The target is a histidine triad (HIT) protein from Alteromonadales, possibly a single domain of it; proteins of this family typically bind nucleotides. The binder is a 65-residue minibinder whose chain opens with a short loop and a first strand, continues through further strands, and ends in a helix. As for how the starting design sits on the target, the model settles on no placement it can trust, so its contacts can't be named. Structures and outcomes here are all computed, and only experiments could confirm them. Each mutant is compared with the incumbent, the best design so far.

Target sequence: MTVVEQIVRREVDAVILYETDNVIAFLDHDPINLGHALICPKKPYHDFIDVPEDVMAEILLVARAIYRKIVKKYSSEGVSLLQNNGSFNELKHFHLHIFPRFNNDGFRWVSAEMGLQSMVKLQAEAIGLGDDGFV

Starting binder sequence: MNKITKYNYIDDAEIRVTVEKKDGKYIITLTIEKDGEETEREATLPADLGYSIMELLDEVLDELF

The two are predicted to dock like this:
């Protein structure tokens, strides 16, 4: 049983913001910035590709609602969304992070220092990524 | 999506507003939970009227404040 399932059952305390048929959203107790929320399916789907499309649609509706409340409450410079899959999903339960962003807030991309890629290198990299006919 | 609950937290009270679409109706539930006690009130409206209740409530609150 995942911690998100325990929150759905009220077995673990959380500050819940929204709940729908298939989705629950609550504040992260270890936030990147104050107002950081997690938006989760109630069922323990692990990865992005495991979440049914109708459930993902509900997640995105809730995300848009929280986005508007974040901008209003914090007057933030922006909003970031992030979702980890595979071994980087430490909860073992799909959770979409959403949180306010401020100039100099210390959150940023850290890369492997690959540098700028030429058009030729990008075209080579695209092999096998765009061939399935979907947009 | 047939059901949504919004939460607000005021002075250690948890306030929930649930709207559920069911059988051509909106079922609107207001729940206030404080100090282990829960108060709940429910209204049922035809689906075409539920939206109007939210507008009416907003107007009444503006007149009081």

Problem: Which direction does the predicted affinity for the target move with Lys6Ser, in the binder's strand 1, and Leu30Ile, in its strand 3? Without a trusted placement, neither old residue has contacts to describe.

Solution: Upward, by a plain margin. The binder's Ser6 now rests against the target's Tyr18 and hydrogen-bonds to its Lys69, while Ile30 has no steady contact. A small neutral serine probably suits a neighboring lysine better than a second positive charge does, but the two replacements arrive together and share the credit. Both carry forward.

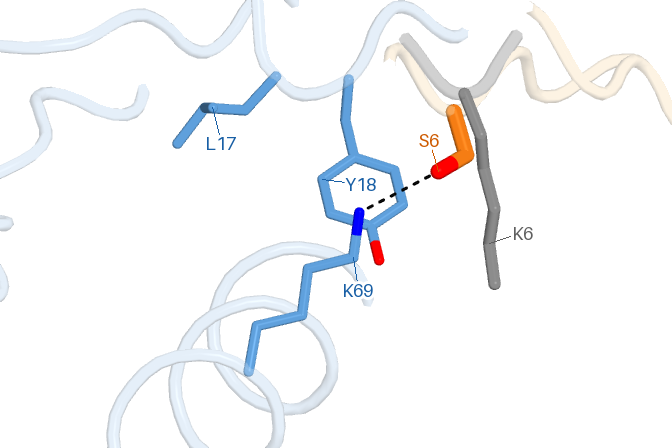
Lys6Ser near the target's Leu17, Tyr18 and Lys69, with the old side chain in gray, the new one in orange and the target's residues in blue. The close-ups each come from a single predicted structure, whose polar contacts are dashed; the description keeps to bonds found in a majority of the models.

Problem: Suppose Tyr7Asp were present in strand 1. Would this binder become a poorer predicted binder of the target? In the incumbent, the binder's Tyr7 hydrogen-bonds to the target's Arg10, lies against Ile16 and Leu17, and pairs backbone to backbone with Leu17.

Solution: Yes, a far poorer one. The mutant has no placement the model trusts. Aspartate is small and charged, so it likely can't replace the greasy, aromatic surface that tyrosine offers Ile16 and Leu17. The incumbent stays.

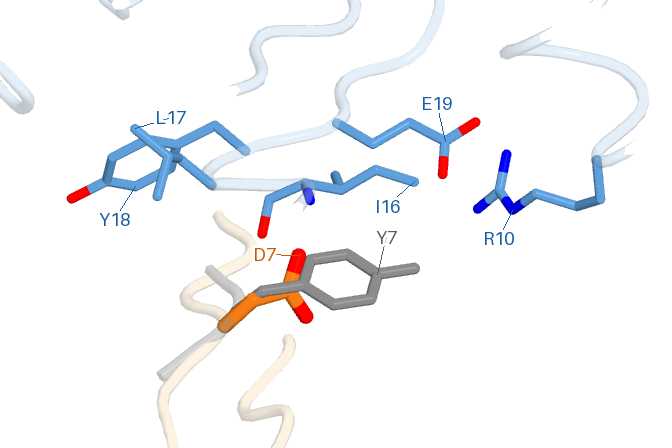
Tyr7Asp, with the mutant laid onto the earlier design's pose, beside the target's Arg10, Ile16, Leu17, Tyr18 and Glu19.

Problem: Is predicted binding better after Met1Phe, Ile4Val and Thr5Val, or not? The binder's Met1, in the opening loop, covers the target's Thr20 and Glu58. Ile4 sits on Tyr18 and Thr20, and Thr5 pairs through its backbone with Glu19.

Solution: Not. It's worse, though not drastically. Phe1 keeps its neighbors and adds Leu61, and Val5 keeps the backbone pairing, but Val4 only grazes Glu19 and Thr20. The smaller valine may cover less of the target, yet nothing here separates the three replacements. The incumbent stays.

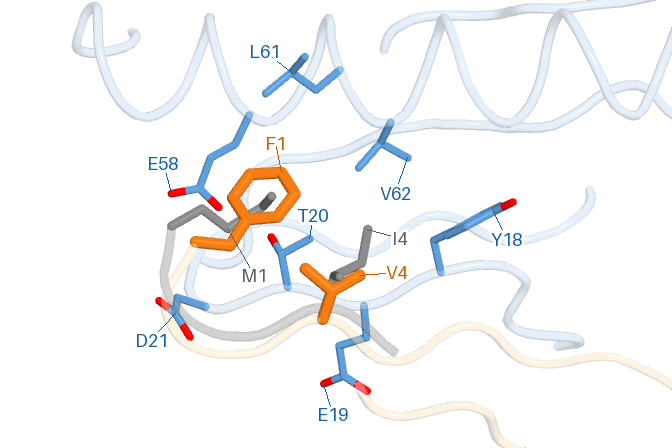
Met1Phe and Ile4Val, with the target's Tyr18, Glu19, Thr20, Asp21, Glu58, Leu61 and Val62.

Problem: Hypothetically, would Lys3Phe make this binder worse at binding the target or better, by prediction? The binder's Lys3, near the start of strand 1, pairs backbone to backbone with the target's Asp21.

Solution: Worse, by a large margin, and the trusted placement is gone. A backbone pairing doesn't depend directly on the side chain, so the contacts don't fully explain the fall. Perhaps a positive lysine is simply a better neighbor for the acidic Asp21 than a bulky, uncharged phenylalanine. The incumbent stays.

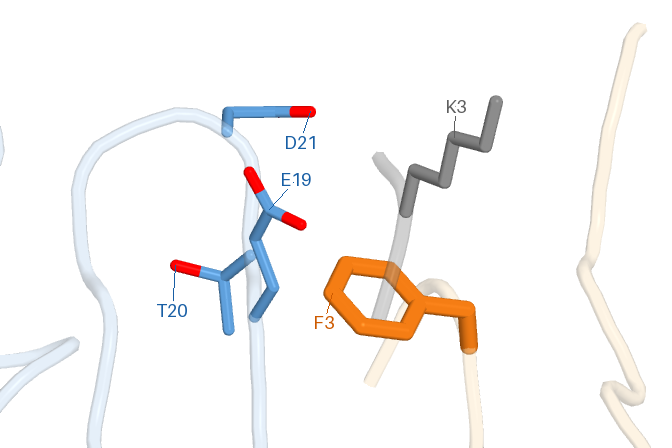
Lys3Phe, with the mutant laid onto the earlier design's pose, beside the target's Glu19, Thr20 and Asp21.

Problem: True or false: relative to the incumbent, Asp58Glu would favor predicted binding to the target. The binder's Asp58 lies in the helix and makes no steady contact with the target.

Solution: True, and the gain is large. Glu58 forms a salt bridge with the target's Arg68. Both side chains are acidic, but glutamate is longer, which probably lets it reach the arginine where aspartate doesn't. This replacement stands alone, so the credit is its own. The mutant becomes the incumbent.

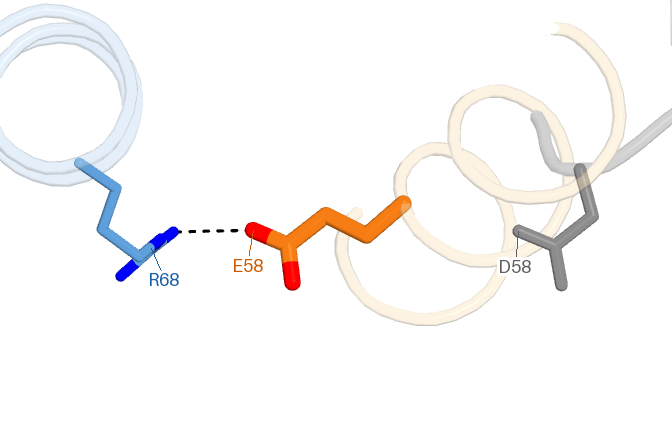
Asp58Glu, with the old binder laid onto the new pose, beside the target's Arg68.

Problem: If we make Ala47Ser and Leu61Glu, do we lose predicted affinity? The binder's Ala47, in a loop, has no steady contact with the target. Leu61, in the helix, just brushes the target's Lys69.

Solution: Yes, affinity falls a long way. Neither Ser47 nor Glu61 finds a steady partner on the target. So little contact is lost that the contacts don't explain the size of the drop, and the two replacements can't be told apart. The incumbent stays.

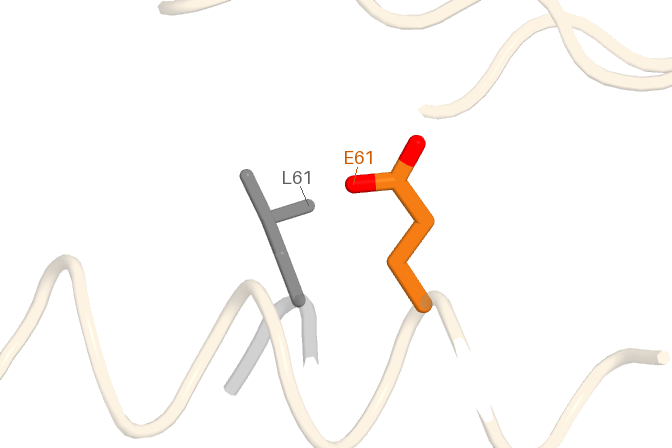
Leu61Glu, with the old binder laid onto the new pose and no target residue close enough to be drawn.

Problem: Which direction does the predicted affinity move with Tyr7Arg and Glu58Arg? In the incumbent, the binder's Tyr7 hydrogen-bonds to the target's Arg10 and Glu19, covers Ile16 and Leu17, and pairs with Leu17 through its backbone. Glu58 holds its salt bridge to Arg68.

Solution: Downward, steeply, with no reliable placement left. Both replacements put a positive charge where the target already offers an arginine, so repulsion is a likely contributor. How much each one costs stays open. The incumbent stays.

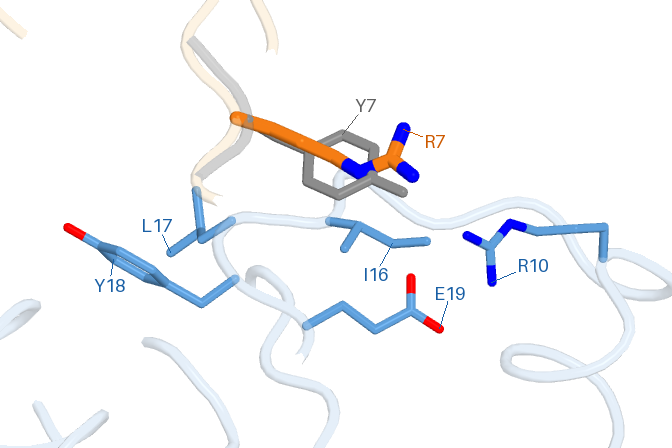
Tyr7Arg beside the target's Arg10, Ile16, Leu17, Tyr18 and Glu19.

Problem: Suppose Ser6Glu and Glu58Asp were present. Would this binder become a poorer predicted binder? The binder's Ser6 rests on the target's Tyr18, and Glu58 bridges to Arg68.

Solution: Yes, a much poorer one, even though Glu6 gains contacts: it touches Tyr18 and Lys69, hydrogen-bonds to the former and forms a salt bridge with the latter. Asp58, however, has no steady contact. Losing the bridge to Arg68 probably matters, since gaining it alone brought a large improvement, but the effect of Glu6 isn't isolated. The incumbent stays.

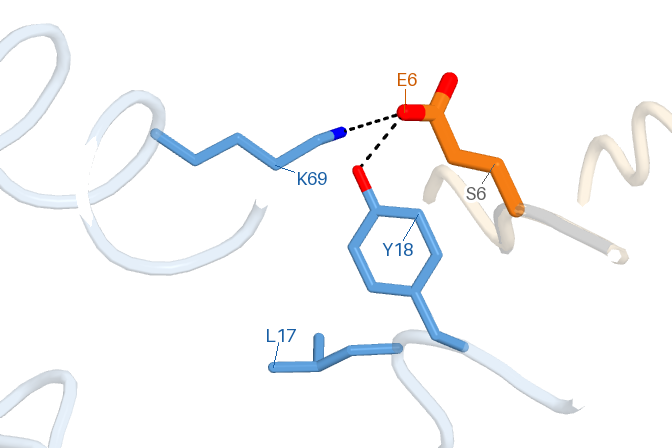
Ser6Glu beside the target's Leu17, Tyr18 and Lys69.

Problem: Is predicted binding better after Leu57Asn, Leu61Glu and Glu63Ala, or not? All three are in the binder's helix. Leu57 lightly touches the target's Tyr18, Leu61 lightly touches Lys69, and Glu63 has no steady contact.

Solution: Better, yes, by a plain margin. Glu61 now forms a salt bridge with Lys69, Asn57 still only skims Tyr18, and Ala63 touches nothing steadily. Elsewhere in the helix, Met54 gains a contact with the target's Ala65. Opposite charges meeting at Lys69 likely help, though the three replacements share the credit. This also shows that Leu61Glu, present in an earlier failure, isn't harmful in every setting. All three carry forward.

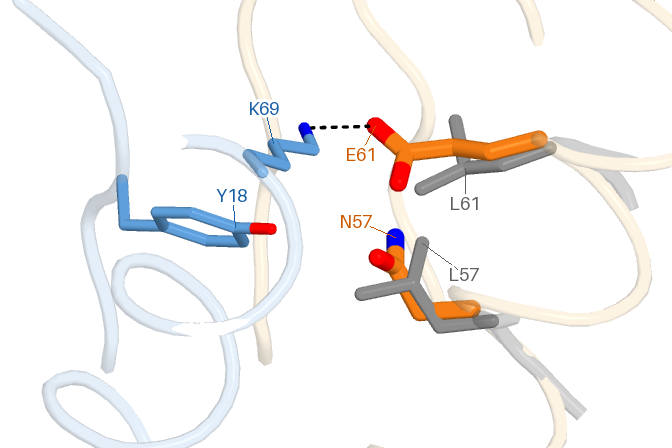
Leu61Glu and Leu57Asn beside the target's Tyr18 and Lys69.

Problem: Hypothetically, would Tyr9Gln make this binder worse at binding the target or better, by prediction? The binder's Tyr9, in strand 1, leans on the target's Val15 and Ile16, and its side chain hydrogen-bonds to the backbone of Ile16.

Solution: Worse, and by a lot. Gln9 keeps no steady contact. Glutamine is polar and lacks an aromatic ring, so it is probably a poor cover for two greasy residues. With only one replacement made, the loss belongs to position 9. The incumbent stays.

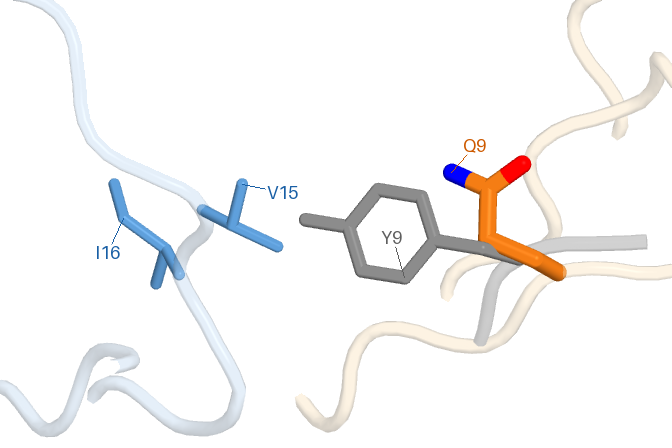
Tyr9Gln beside the target's Val15 and Ile16.

Problem: True or false: relative to the incumbent, Ser6Glu and Met54Gln would favor predicted binding. The binder's Ser6 rests on the target's Tyr18, while Met54, in the helix, covers Leu61, Val62 and Ala65.

Solution: False; it would strongly disfavor binding. Glu6 again bridges to Lys69 and touches both it and Tyr18, and the binder's Asn8 gains a hydrogen bond to Lys69. Gln54, though, has only slight contact with Leu61 and Ala65. Trading greasy methionine for polar glutamine on a greasy patch is a likely cost, but Ser6Glu may contribute too. The incumbent stays.

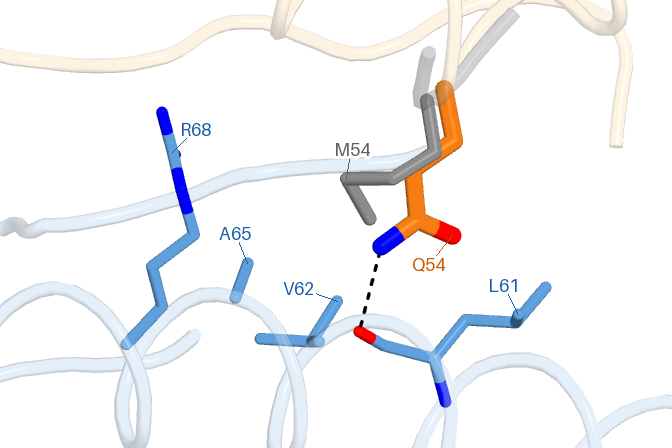
Met54Gln beside the target's Leu61, Val62, Ala65 and Arg68.

Problem: If we make Thr5Trp, Ser6Phe and Tyr9Met, do we lose predicted affinity? These are all in strand 1. The binder's Thr5 pairs through its backbone with the target's Glu19, Ser6 rests on Tyr18, and Tyr9 covers Val15 and Ile16 while hydrogen-bonding to the backbone of Ile16.

Solution: Yes, affinity falls sharply, and no dependable placement survives. Two bulky aromatic side chains may crowd a strand that lies close to the target, and Met9 can't supply tyrosine's hydrogen bond. The shares of blame can't be divided. The incumbent stays.

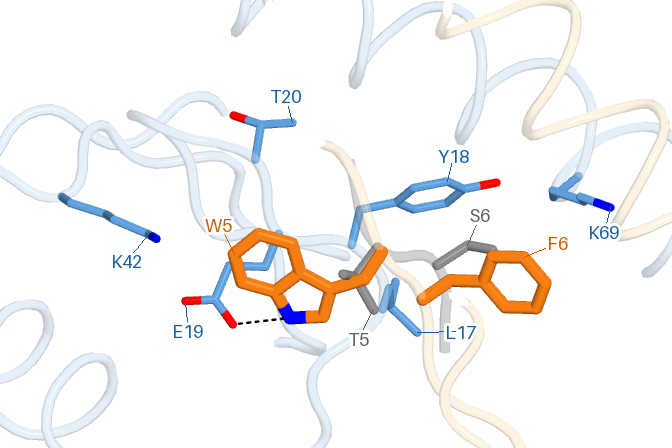
Thr5Trp and Ser6Phe beside the target's Leu17, Tyr18, Glu19, Thr20, Lys42 and Lys69.

Problem: Which direction does the predicted affinity move with Met1Asp, Tyr7Trp and Asn57Leu? The binder's Met1 covers the target's Thr20 and Glu58. Tyr7 hydrogen-bonds to Arg10, lies on Ile16 and Leu17, and pairs with Leu17's backbone. Asn57 grazes Tyr18.

Solution: Downward, far down, with the placement lost. Asp1 would put a negative charge near the acidic Glu58, a likely penalty. Trp7 is aromatic too, but larger, and its own effect is hidden among the three. The incumbent stays.

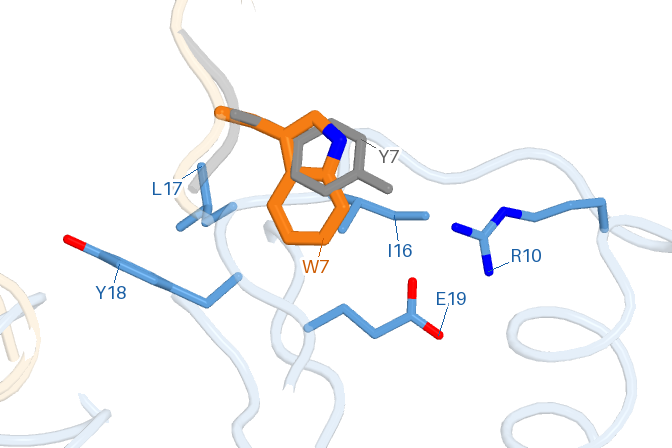
Tyr7Trp, with the mutant laid onto the earlier design's pose, beside the target's Arg10, Ile16, Leu17, Tyr18 and Glu19.

Problem: Suppose Tyr7Lys, Glu58Gly and Glu61Thr were present. Would this binder become a poorer predicted binder? The binder's Tyr7 has the same contacts with Arg10, Ile16 and Leu17, while Glu58 and Glu61 hold salt bridges to the target's Arg68 and Lys69.

Solution: Yes, a far poorer one, again without a credible placement. Glycine and threonine carry no charge, so neither can form a salt bridge, and Lys7 brings a positive charge toward Arg10. Any of these could hurt, and the mutant doesn't say which dominates. The incumbent stays.

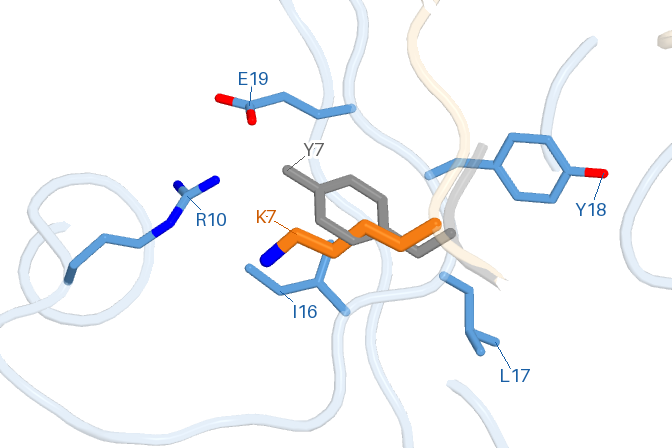
Tyr7Lys, with the mutant laid onto the earlier design's pose, beside the target's Arg10, Ile16, Leu17, Tyr18 and Glu19.

Problem: Is predicted binding better after Asn2Gly, Tyr7Trp and Tyr9Glu, or not? The binder's Asn2, in the opening loop, hydrogen-bonds through its backbone to the target's Asp21. Tyr7 holds Arg10, Ile16 and Leu17, and Tyr9 holds Val15 and Ile16.

Solution: Not. It's much worse, and the model trusts no placement. Glu9 likely fits badly, as a charged side chain gains little from greasy Val15 and Ile16. The other two replacements may also contribute. The incumbent stays.

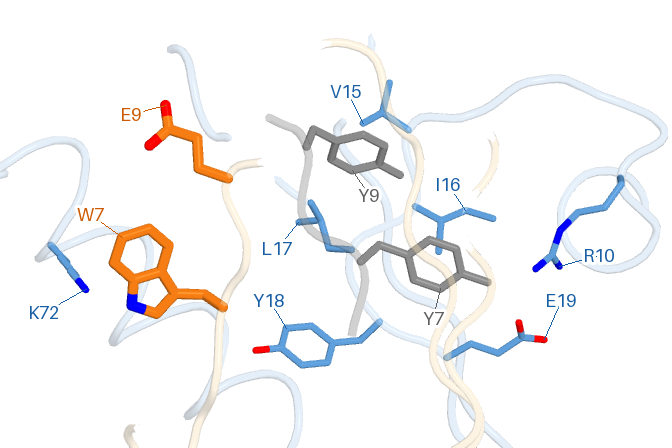
Tyr7Trp and Tyr9Glu, with the mutant laid onto the earlier design's pose, beside the target's Arg10, Val15, Ile16, Leu17, Tyr18, Glu19 and Lys72.

Problem: Hypothetically, would Ile4Val alone make this binder worse at binding the target or better, by prediction? The binder's Ile4 sits on the target's Tyr18 and Thr20.

Solution: Neither better nor worse, to within what the prediction can tell. Val4 touches the same two residues. Both side chains are greasy and similar in shape, so the swap is probably a mild one. The earlier loss with Met1Phe and Thr5Val therefore isn't readily pinned on position 4. With no gain, the incumbent keeps Ile4.

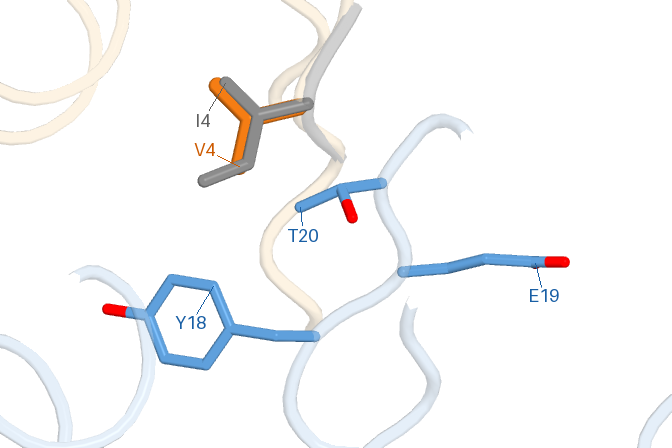
Ile4Val beside the target's Tyr18, Glu19 and Thr20.

Problem: True or false: relative to the incumbent, Tyr7Phe and Tyr9Lys would favor predicted binding. The binder's Tyr7 hydrogen-bonds to the target's Arg10, covers Ile16 and Leu17, and pairs with Leu17's backbone. Tyr9 covers Val15 and Ile16 and hydrogen-bonds to the latter's backbone.

Solution: False; it would strongly disfavor binding. Phe7 keeps only Ile16. Lys9 gains a salt bridge with the target's Asp13 but gives up its old contacts, and Met54 loses Ala65. Phenylalanine lacks tyrosine's hydroxyl, which likely explains the missing bond to Arg10. The two replacements remain entangled. The incumbent stays.

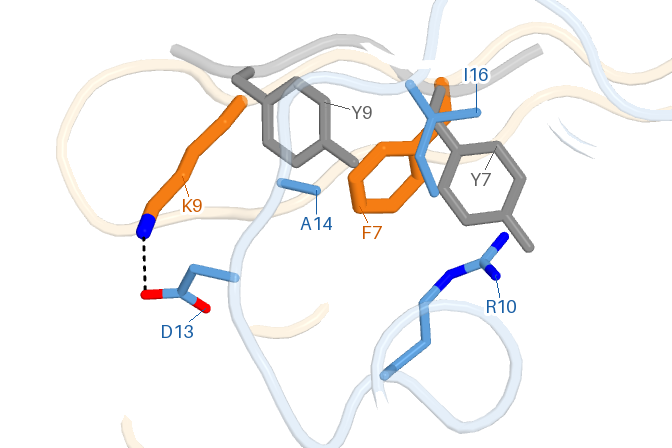
Tyr7Phe and Tyr9Lys, with the old binder laid onto the new pose, beside the target's Arg10, Asp13, Ala14 and Ile16.

Problem: If we make Ser6Phe, Ile30Leu and Glu61Leu, do we lose predicted affinity? The binder's Ser6 rests on the target's Tyr18, Ile30 has no steady contact, and Glu61 bridges to Lys69.

Solution: Yes, affinity falls heavily. Phe6 still lies on Tyr18, but neither Leu30 nor Leu61 has a steady contact, and Met54 loses Leu61 and Ala65 of the target. Uncharged leucine can't bridge to Lys69, a probable part of the loss, though not a proven one. The incumbent stays.

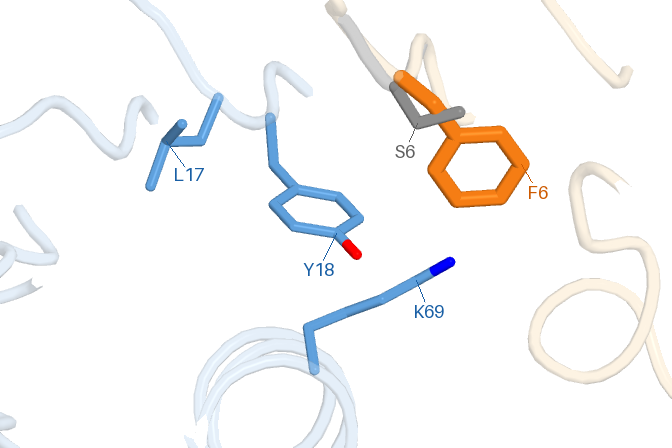
Ser6Phe beside the target's Leu17, Tyr18 and Lys69.

Problem: Which direction does the predicted affinity move with Glu61Lys alone? The binder's Glu61 holds its salt bridge to the target's Lys69.

Solution: Downward, by a large margin. Lys61 merely skims Tyr18, and the binder's Glu58 switches its salt bridge from Arg68 to Lys69. A lysine facing a lysine probably repels, and one glutamate is left where two had served two positive residues. The incumbent stays.

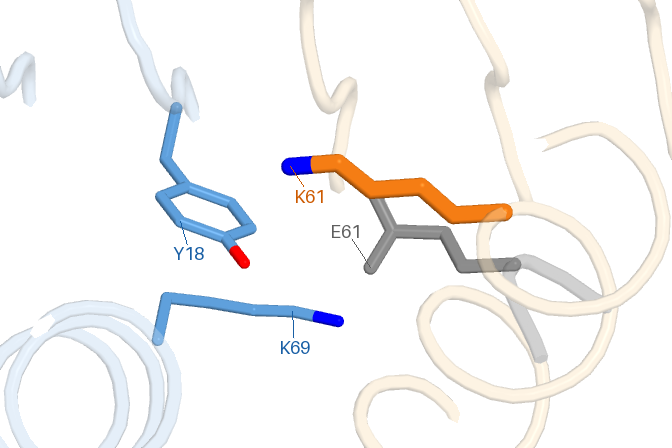
Glu61Lys beside the target's Tyr18 and Lys69.

The last incumbent is thus the best design overall, predicted to bind far better than the start. It carries Lys6Ser, Leu30Ile, Leu57Asn, Asp58Glu, Leu61Glu and Glu63Ala.

Final binder sequence: MNKITSYNYIDDAEIRVTVEKKDGKYIITITIEKDGEETEREATLPADLGYSIMELNEEVEDALF

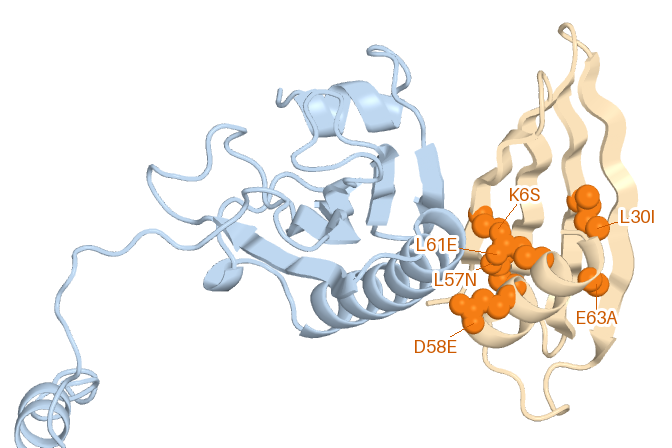
The whole final complex, with the target in pale blue, the binder in pale orange and the side chains that differ from the start as orange spheres.

What, then, does this target want from a binder? The predictions favor a first strand that pairs with the target's strand around Leu17 and Glu19, and keeps tyrosines at positions 7 and 9. Tyr7Asp and Tyr9Gln each fail alone, and every other replacement tried there fails in company. Position 4 wants a greasy side chain, and isoleucine and valine serve about equally. Lysine is favored over phenylalanine at position 3, for reasons the contacts leave unclear. Serine at position 6 belongs to the best design; glutamate and phenylalanine appear there only in losing mutants, always with other replacements.

On the helix, the predictions favor acidic side chains facing the target's Arg68 and Lys69. Glutamate at position 58 has the clearest support, and aspartate there makes no steady contact. Glutamate at 61 helps as part of a group, and lysine there is costly by itself. Methionine at 54 suits the greasy patch of Leu61, Val62 and Ala65, though its replacement was never tested alone. The things to avoid are positive charge facing Arg68 and Lys69, and polar or charged stand-ins for the two tyrosines.